# Fitting a nanobody to a DUF7716 domain

The site on this DUF7716 domain-containing protein from Myxococcaceae mixes exposed aromatic rings with acidic, basic and neutral polar side chains, spread over helices, a strand and loops. A nanobody has to cover the rings without burying polar groups that then lack a partner.

Target sequence: MSEPRFETLGAVLKDIQNRNWLHSLYGATRPPWTADTLCVVLERDTYSEEVPEFARRHSLRDVLSVHQAQGIVENARRQLAEPGVDELVQAFNYYFKKDAFIRFTER

Starting nanobody: QVQLAESGGGLVQPGGSLRLSCSASGGTSRISIMGWYRQAPGKQRELVASIFLNSDSYTNYADSVKGRFTISRDNVEKRVYLEMNNLKPEDTAVYYCNAERRPSFYWGQGTQVTVSS

Here is the predicted structure of the unmutated complex.
């Protein structure tokens, strides 16, 4: 229960509004990711740039904060009534690449 | 290094208003989010409001401040404002400006807001 666990990106994005905004998503590779890509949500020291020990031991890197992922998902929900996991993953990858919210096509 | 400077705190009566300002300087490229957090004595620091600095202005608020506080940004500079209206004694705290630039968080030194008669 207190030990970090790997989760799929899809599961994390669907549950993101229930996660602690001060945590971050860590993964072994840089996006683009898929819904099945494994990641871990870890608490970090917001006052330092030190990498959490679990991330260091497993060669994981900070990809996006939970706060950013929450914004990504809320933005997608403002554009699409019920975005599926694929749209959420697309929005996640776009934000990582562009530092901007994706605009879904509605025409 | 990102450096954050807050201003606008002070003492105000219940029902009053204050406007906080925060400017970012230094290595400010790729700052994606700025916001305000607060910490009352004996409590943990909590999110008050945040705003994304990307192409879309997206804001978040703690439930306790919705409808009373407004976060905004200067479109030209890395500067954000927190307009606080209808202040209550429970809003008393040190307010901290925050900036997120992956993978790091940056914090200002804080500005005291005291709501008391």
């Amino acid at each position: 229960m207190s030990e970090p666990r790997f989760e799929t990106l899809g599961a994390v994005l669907k549950d993101i509004q229930n996660r602690n905004w001060l945590h971050s998503l860590y993964g072994a590779t840089r996006p683009p990711w898929t819904a099945d890509t494994l990641c871990v949500v870890l608490e970090r020291d917001t006052y330092s740039e030190e990498v959490p020990e679990f991330a260091r031991r497993h060669s994981l890197r900070d990809v996006l904060s939970v706060h950013q992922a929450q914004g990504i998902v809320e933005n997608a929900r403002r554009q699409l009534a019920e975005p599926g996991v694929d749209e959420l993953v697309q929005a996640f990858n776009y934000y990582f690449k562009k530092d901007a919210f994706i605009r879904f096509t509605e025409r | 290094q990102v450096q954050l400077a807050e201003s606008g705190g002070g003492l105000v009566q219940p029902g009053g208003s204050l406007r906080l300002s925060c400017s970012a300087s230094g290595g400010t490229s790729r700052i994606s989010i700025m916001g305000w957090y607060r910490q009352a004595p004996g409590k943990q620091r909590e999110l008050v409001a945040s705003i994304f600095l990307n192409s879309d202005s997206y804001t978040n608020y703690a439930d306790s401040v919705k409808g009373r506080f407004t976060i905004s940004r200067d479109n030209v500079e890395k500067r954000v404002y927190l307009e606080m209206n209808n202040l209550k004694p429970e809003d008393t705290a040190v307010y901290y400006c925050n900036a997120e630039r992956r993978p790091s968080f940056y914090w200002g030194q804080g500005t005291q807001v005291t709501v008391s008669s």

Numbering is sequential along each chain rather than by an antibody scheme. Every structure and outcome here reflects how a prediction model sees the interface, and none is a laboratory measurement. Each variant is compared with the current lead, initially the starting nanobody. All changes are in the binder.

## 1. S50Y + Y106E

Computed binding stays about level, so the lead is unchanged. In CDR2, S50 hydrogen-bonds to target H67, whereas tyrosine rests against it. In CDR3, glutamate gives up the hydrogen bond from Y106 to target E49. Neither bond appears essential here.

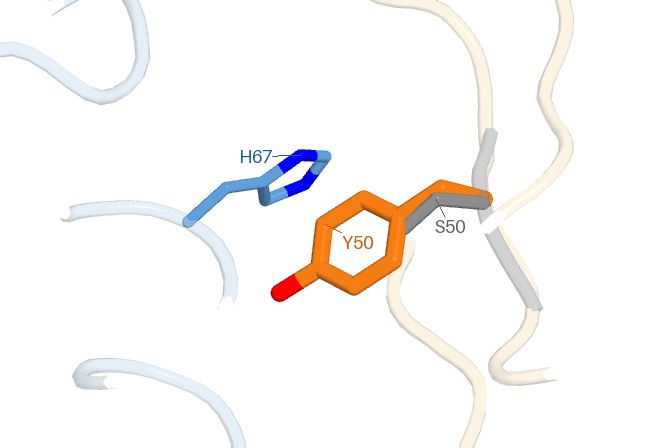
S50Y beside target H67, with the old side chain gray, the new one orange and target residues blue. Here and below, any dashes link polar atoms that lie close in one sampled model; the text follows the consensus of the predictions, so the two can differ.

## 2. S55T + Y58R

This variant is predicted to bind worse, and its position is uncertain. In CDR2, S55 only grazes target A100, but Y58 lies across target G71, E74, R78 and F101. Arginine would bring positive charge near target R78, a plausible but unisolated cause.

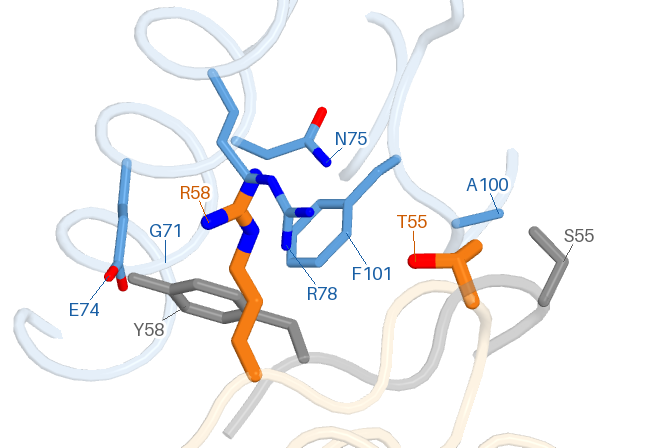
Y58R and S55T with target G71, E74, R78, A100 and F101.

## 3. Y58G + R102Y

Predicted affinity falls sharply, with no reliable placement. Glycine removes the ring that covers target G71. In CDR3, R102 lies along target V63, L64 and F96, and tyrosine replaces its flexible, charged chain with a rigid ring. Either loss could matter.

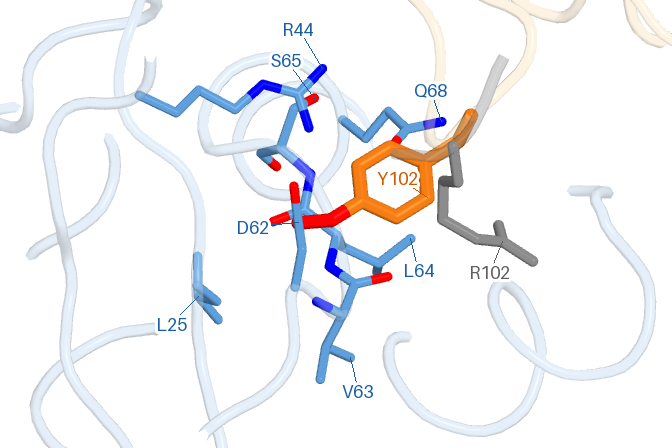
R102Y near target V63, L64 and S65.

## 4. N54L + R102G

The pair comes out behind in the prediction, without a clear binding geometry. Leucine cannot reproduce the hydrogen bond from N54 in CDR2 to the backbone of target D99, and glycine leaves nothing to cover target L64 and F96.

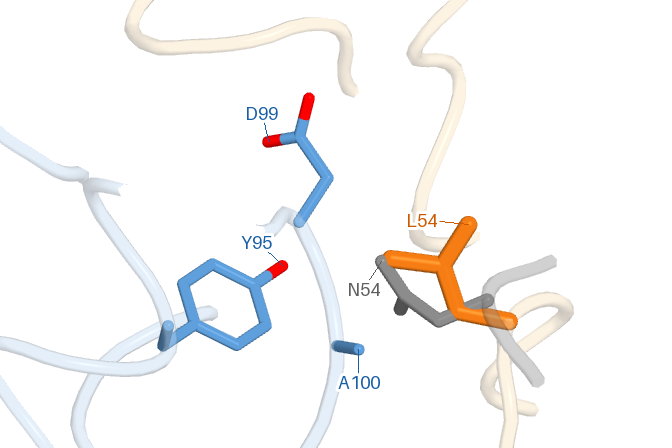
N54L near target Y95, D99 and A100.

## 5. F52W + D56M

Computed binding goes down, and the model cannot place the nanobody reliably. In CDR2, F52 sits among target Q68, G71, Y95 and F101, while D56 skims target F101 and R103. Tryptophan may be too bulky, though methionine's effect is inseparable.

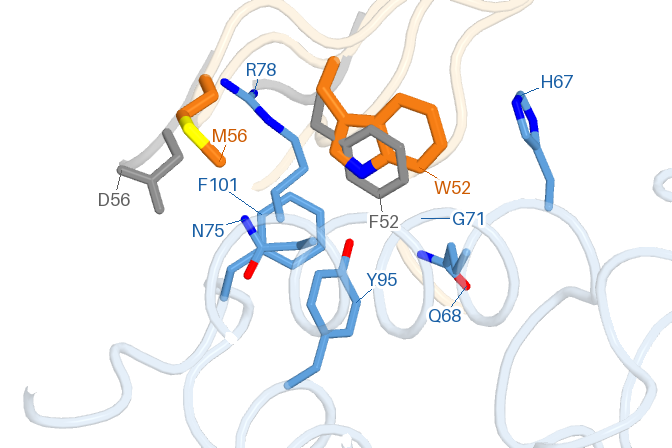
F52W and D56M with target Q68, G71, Y95 and F101.

## 6. S32F + R102Y

These changes are predicted to destabilize the complex, leaving its arrangement uncertain. Phenylalanine removes the hydroxyl through which S32 in CDR1 hydrogen-bonds to target Q68, and adds considerable bulk. The binder also loses R102 again.

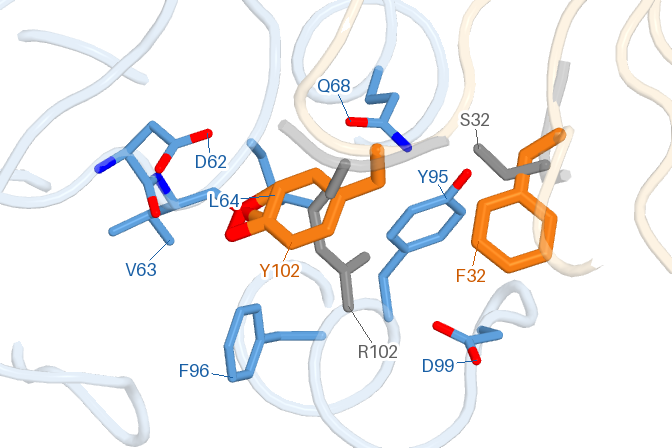
R102Y and S32F with target L64, Q68, F96 and D99.

## 7. R30S + N54S

Predicted affinity hardly moves, and the lead stays. Neither residue at position 30 in CDR1 holds a steady contact. Serine at 54 loses the backbone hydrogen bond to target D99 and only brushes target D99 and F101, suggesting that this bond is dispensable.

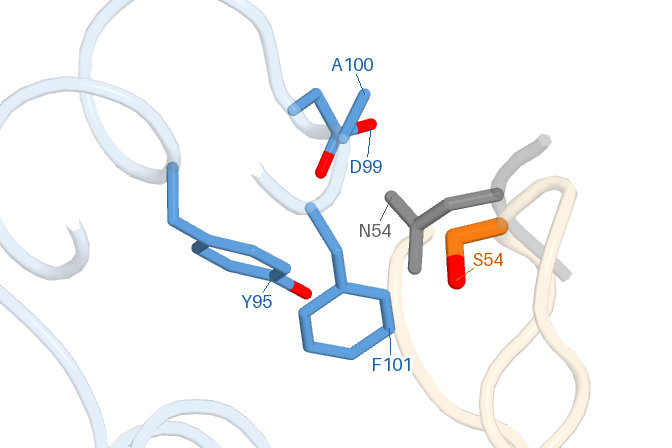
N54S near target Y95, D99 and F101.

## 8. I33L + F105E

The variant is predicted to bind worse and has no dependable orientation. I33 in CDR1 touches target H67 and Q68, and F105 in CDR3 covers target W21, R44 and T46. Leucine changes only shape, whereas glutamate puts charge on a surface that may prefer nonpolar cover.

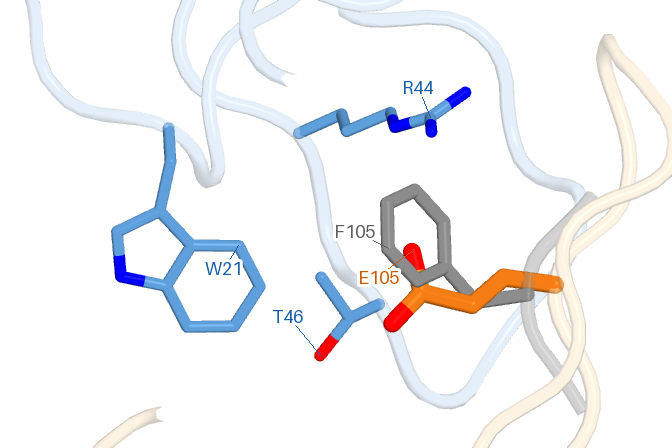
F105E, overlaid on the earlier design's pose, with target W21, R44 and T46.

## 9. I33T + R102Q

Computed binding drops, and the docking is unresolved. Threonine offers target H67 and Q68 less hydrocarbon than isoleucine does. Glutamine is shorter than arginine and neutral, so it may not cover target V63, L64 and F96 as well.

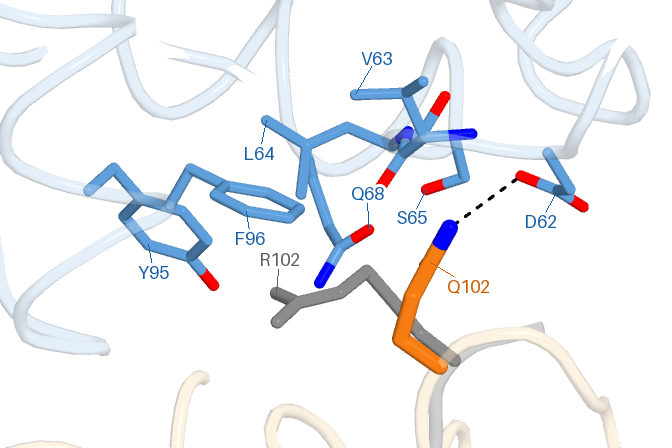
R102Q near target V63, L64 and F96.

## 10. I33N + Y58L

The prediction is essentially a tie, so the lead is kept. Asparagine barely reaches target H67 and Q68, making I33 look nonessential. Leucine preserves the contacts of Y58 with target G71, E74, R78 and F101, so nonpolar bulk may matter more there than aromaticity.

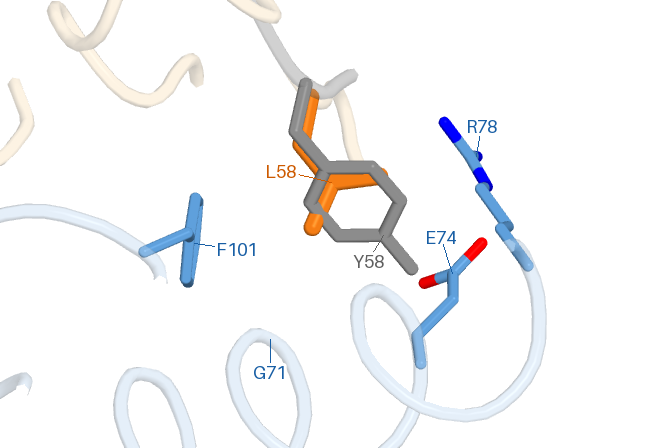
Y58L against target G71, E74, R78 and F101.

## 11. F52L + D56P

Predicted affinity rises sharply, and this variant becomes the current lead. The nanobody shifts on the target. L52 contacts target H67 and Q68, giving up the ring's reach to G71, Y95 and F101, while P56 settles against target F101. Binder L47 gains contact with target L22 and binder S50 with target W21, although binder Y37 leaves W21.

A smaller side chain at 52 may allow the new seating, while proline may stiffen CDR2 and suit a phenyl ring better than aspartate does. Their contributions cannot be separated.

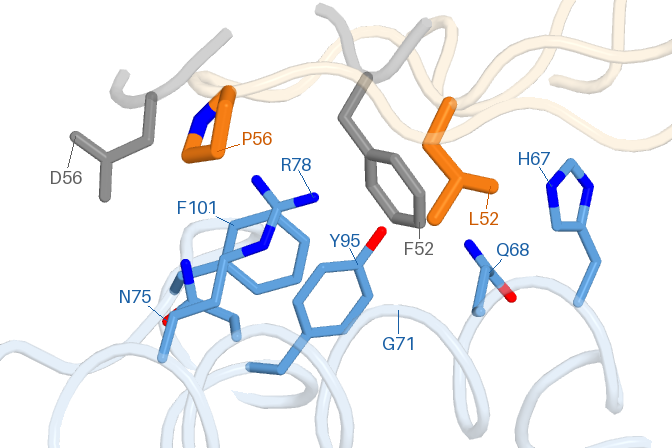
F52L and D56P with target H67, Q68, G71, Y95 and F101.

## 12. N54W + Y58P

This pair comes out far behind in the prediction, with no trustworthy placement. In the current lead, N54 hydrogen-bonds to target Y95 and the D99 backbone, where tryptophan may not fit. Y58 lies along target G71, E74, N75 and R78 and makes a backbone hydrogen bond to target H67. Proline removes both its ring and its backbone NH.

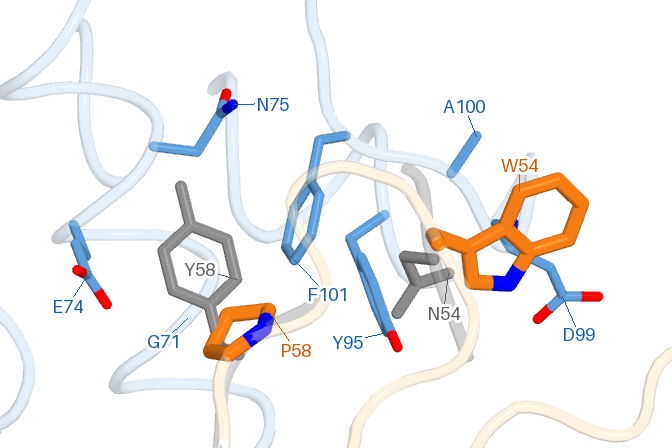
Y58P and N54W with target G71, E74, N75, Y95 and D99.

## 13. L52F + F105N

Computed binding goes down steeply. Restored F52 reaches target G71 and F101 again, but the contacts of binder L47, S50 and P56 with target L22, W21 and F101, respectively, disappear. Asparagine at 105 scarcely meets target R44 and T46, which phenylalanine covers. Poorer seating and lost nonpolar cover may both contribute.

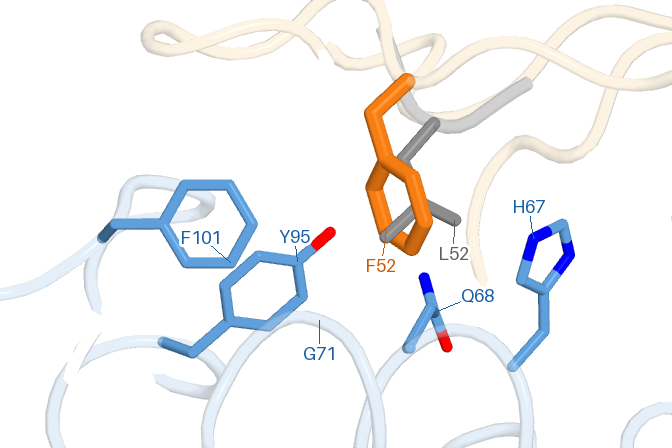
L52F among target H67, Q68, G71 and F101.

## 14. N54S + T59I

The variant is predicted to bind better and becomes the current lead. S54 keeps contact with target F101 but drops the hydrogen bonds to target Y95 and D99. Position 59 in CDR2 only skirts target H67, before and after. Binder L52 now reaches target F101, binder S50 gains a backbone hydrogen bond to target H67, and binder Y58 trades several contacts for a hydrogen bond to target Q17.

N54S made little difference alongside R30S, so the gain may depend on isoleucine or on the shifted pose.

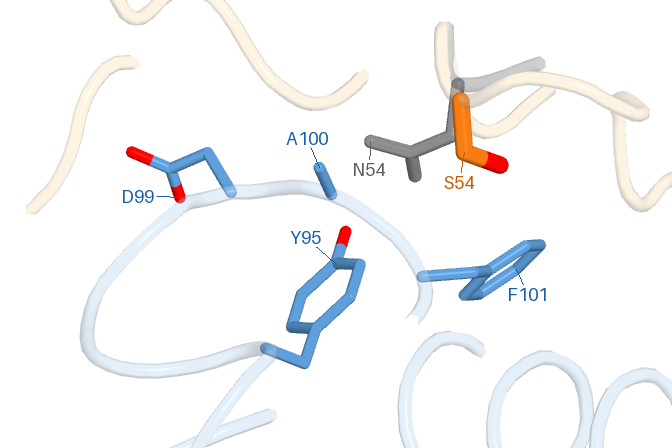
N54S beside target Y95, D99 and F101.

## 15. R30K + S32H

Predicted affinity falls a long way. R30 now forms a salt bridge with target D99 and a hydrogen bond to the target K97 backbone, and lysine keeps neither despite its charge. Histidine trades the S32 hydrogen bond to target Q68 for contact with D99. R30S was tolerated when arginine had no steady partner, so any need for it probably depends on the pose.

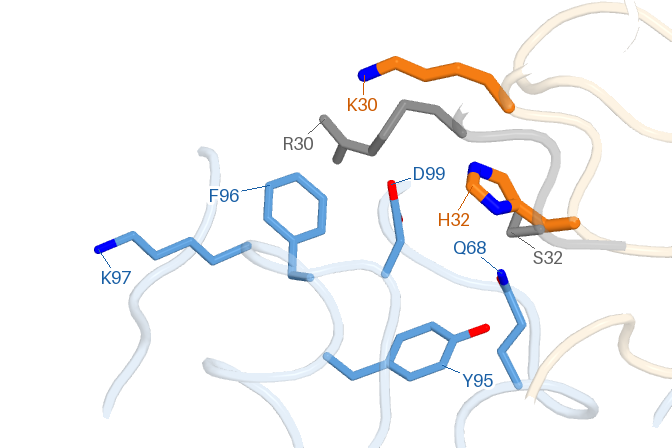
S32H and R30K with target Q68, K97 and D99.

## 16. L52D + S54D

These changes are predicted to destabilize the complex severely, and no clear arrangement emerges. L52 and S54 both touch target F101, and L52 also meets target H67 and Q68. Burying carboxylates there, close to target D99, probably costs hydration and adds repulsion.

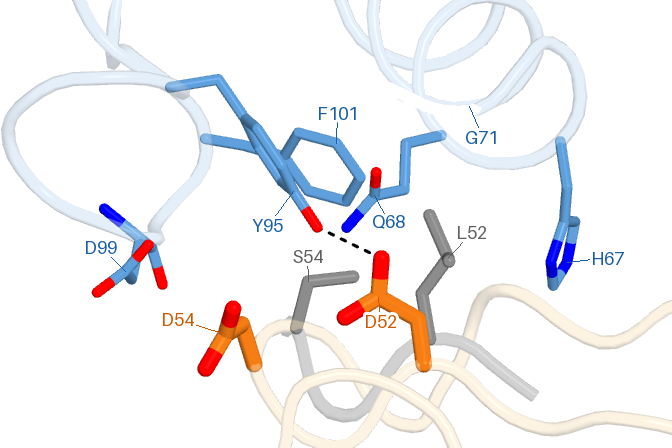
L52D and S54D with target H67, Q68, D99 and F101.

## 17. S50T + I51T

The variant is predicted to bind much worse. T50 retains contact with target W21 and a hydrogen bond to target H67, but loses the backbone bond to H67. Position 51 in CDR2 stays marginal. Hydrogen bonds from binder Y58, N60 and R102 to target Q17, Q70 and F96, respectively, also vanish. Since tyrosine was tolerated at 50 earlier, size alone is a poor explanation, and I51 may support the loop from within.

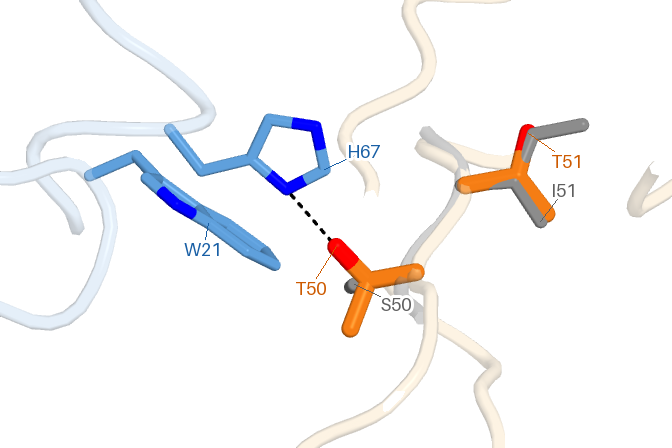
S50T and I51T with target W21 and H67.

## 18. Y58K + R102S

Computed binding plunges, and the nanobody's position becomes uncertain. Lysine replaces a ring spanning target H67, Q70, G71 and E74. Serine is too short and uncharged to replace R102, which now lies against target L64 and F96, hydrogen-bonds to the F96 backbone and forms a salt bridge with target D99.

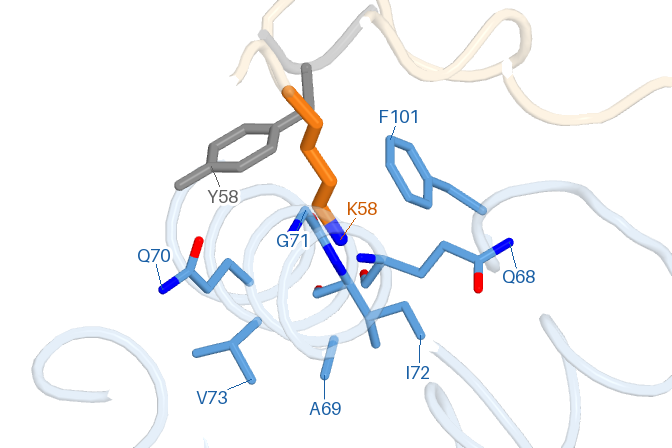
Y58K, overlaid on the earlier design's pose, with target Q68, Q70, G71 and F101.

## 19. R101K + F105M

This variant comes out ahead in the prediction and becomes the current lead. Binder position 101 in CDR3 has no steady contact as either residue. M105 keeps contact with target T46 but lets go of target R44, and binder Y37 moves against T46. Flexible, nonpolar methionine may make room for Y37, though lysine could contribute indirectly.

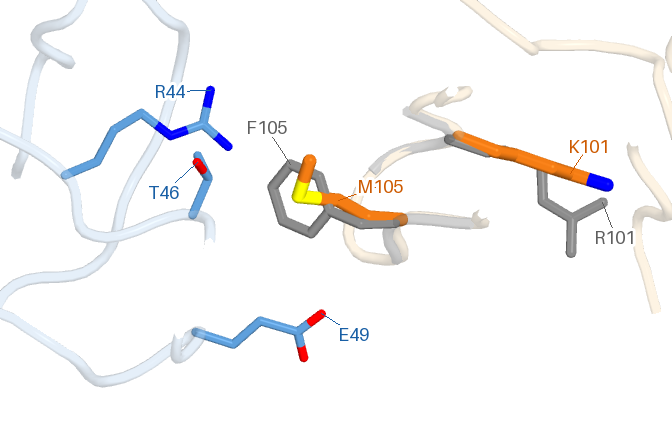
F105M and R101K near target R44, T46 and E49.

## What this target wants

The best design carries F52L + N54S + D56P + T59I + R101K + F105M. It is predicted to bind far better than the start, with a confidently modelled interface.

Final nanobody: QVQLAESGGGLVQPGGSLRLSCSASGGTSRISIMGWYRQAPGKQRELVASILLSSPSYINYADSVKGRFTISRDNVEKRVYLEMNNLKPEDTAVYYCNAEKRPSMYWGQGTQVTVSS

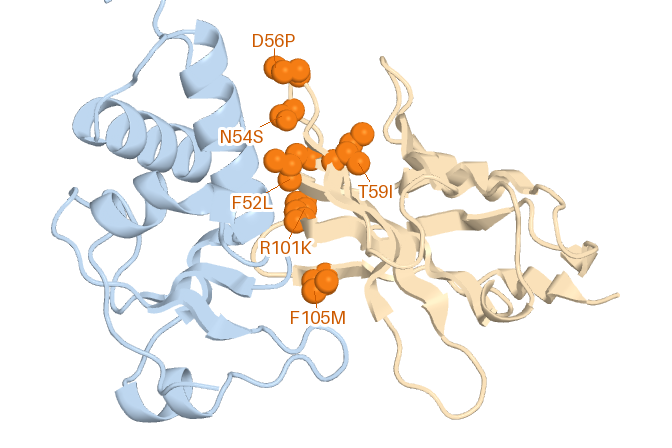
The final complex, with the target pale blue, the binder pale orange and side chains that differ from the start as orange spheres.

The predictions favor a compact CDR2 against target H67, Q68 and F101: serine at 50 for hydrogen bonding, leucine at 52, a small neutral residue at 54 and proline at 56, with I51 retained. Binder position 58 suits a sizeable uncharged side chain over target G71, either tyrosine or, in the starting pose, leucine. In the framework, binder L47 covers target W21 and L22, and binder N60 hydrogen-bonds to target H67 and Q70.

The predictions also favor binder R30 and R102 as partners for target D99, a small serine at 32, and a nonpolar residue at 105 beside target T46. Every variant lacking R102 comes out behind.

They disfavor bulky residues at binder positions 32, 52 and 54, acids at 52 and 54, positive charge, glycine or proline at 58, and polar residues at 105. Because all changes come in pairs, each single-position preference remains an inference.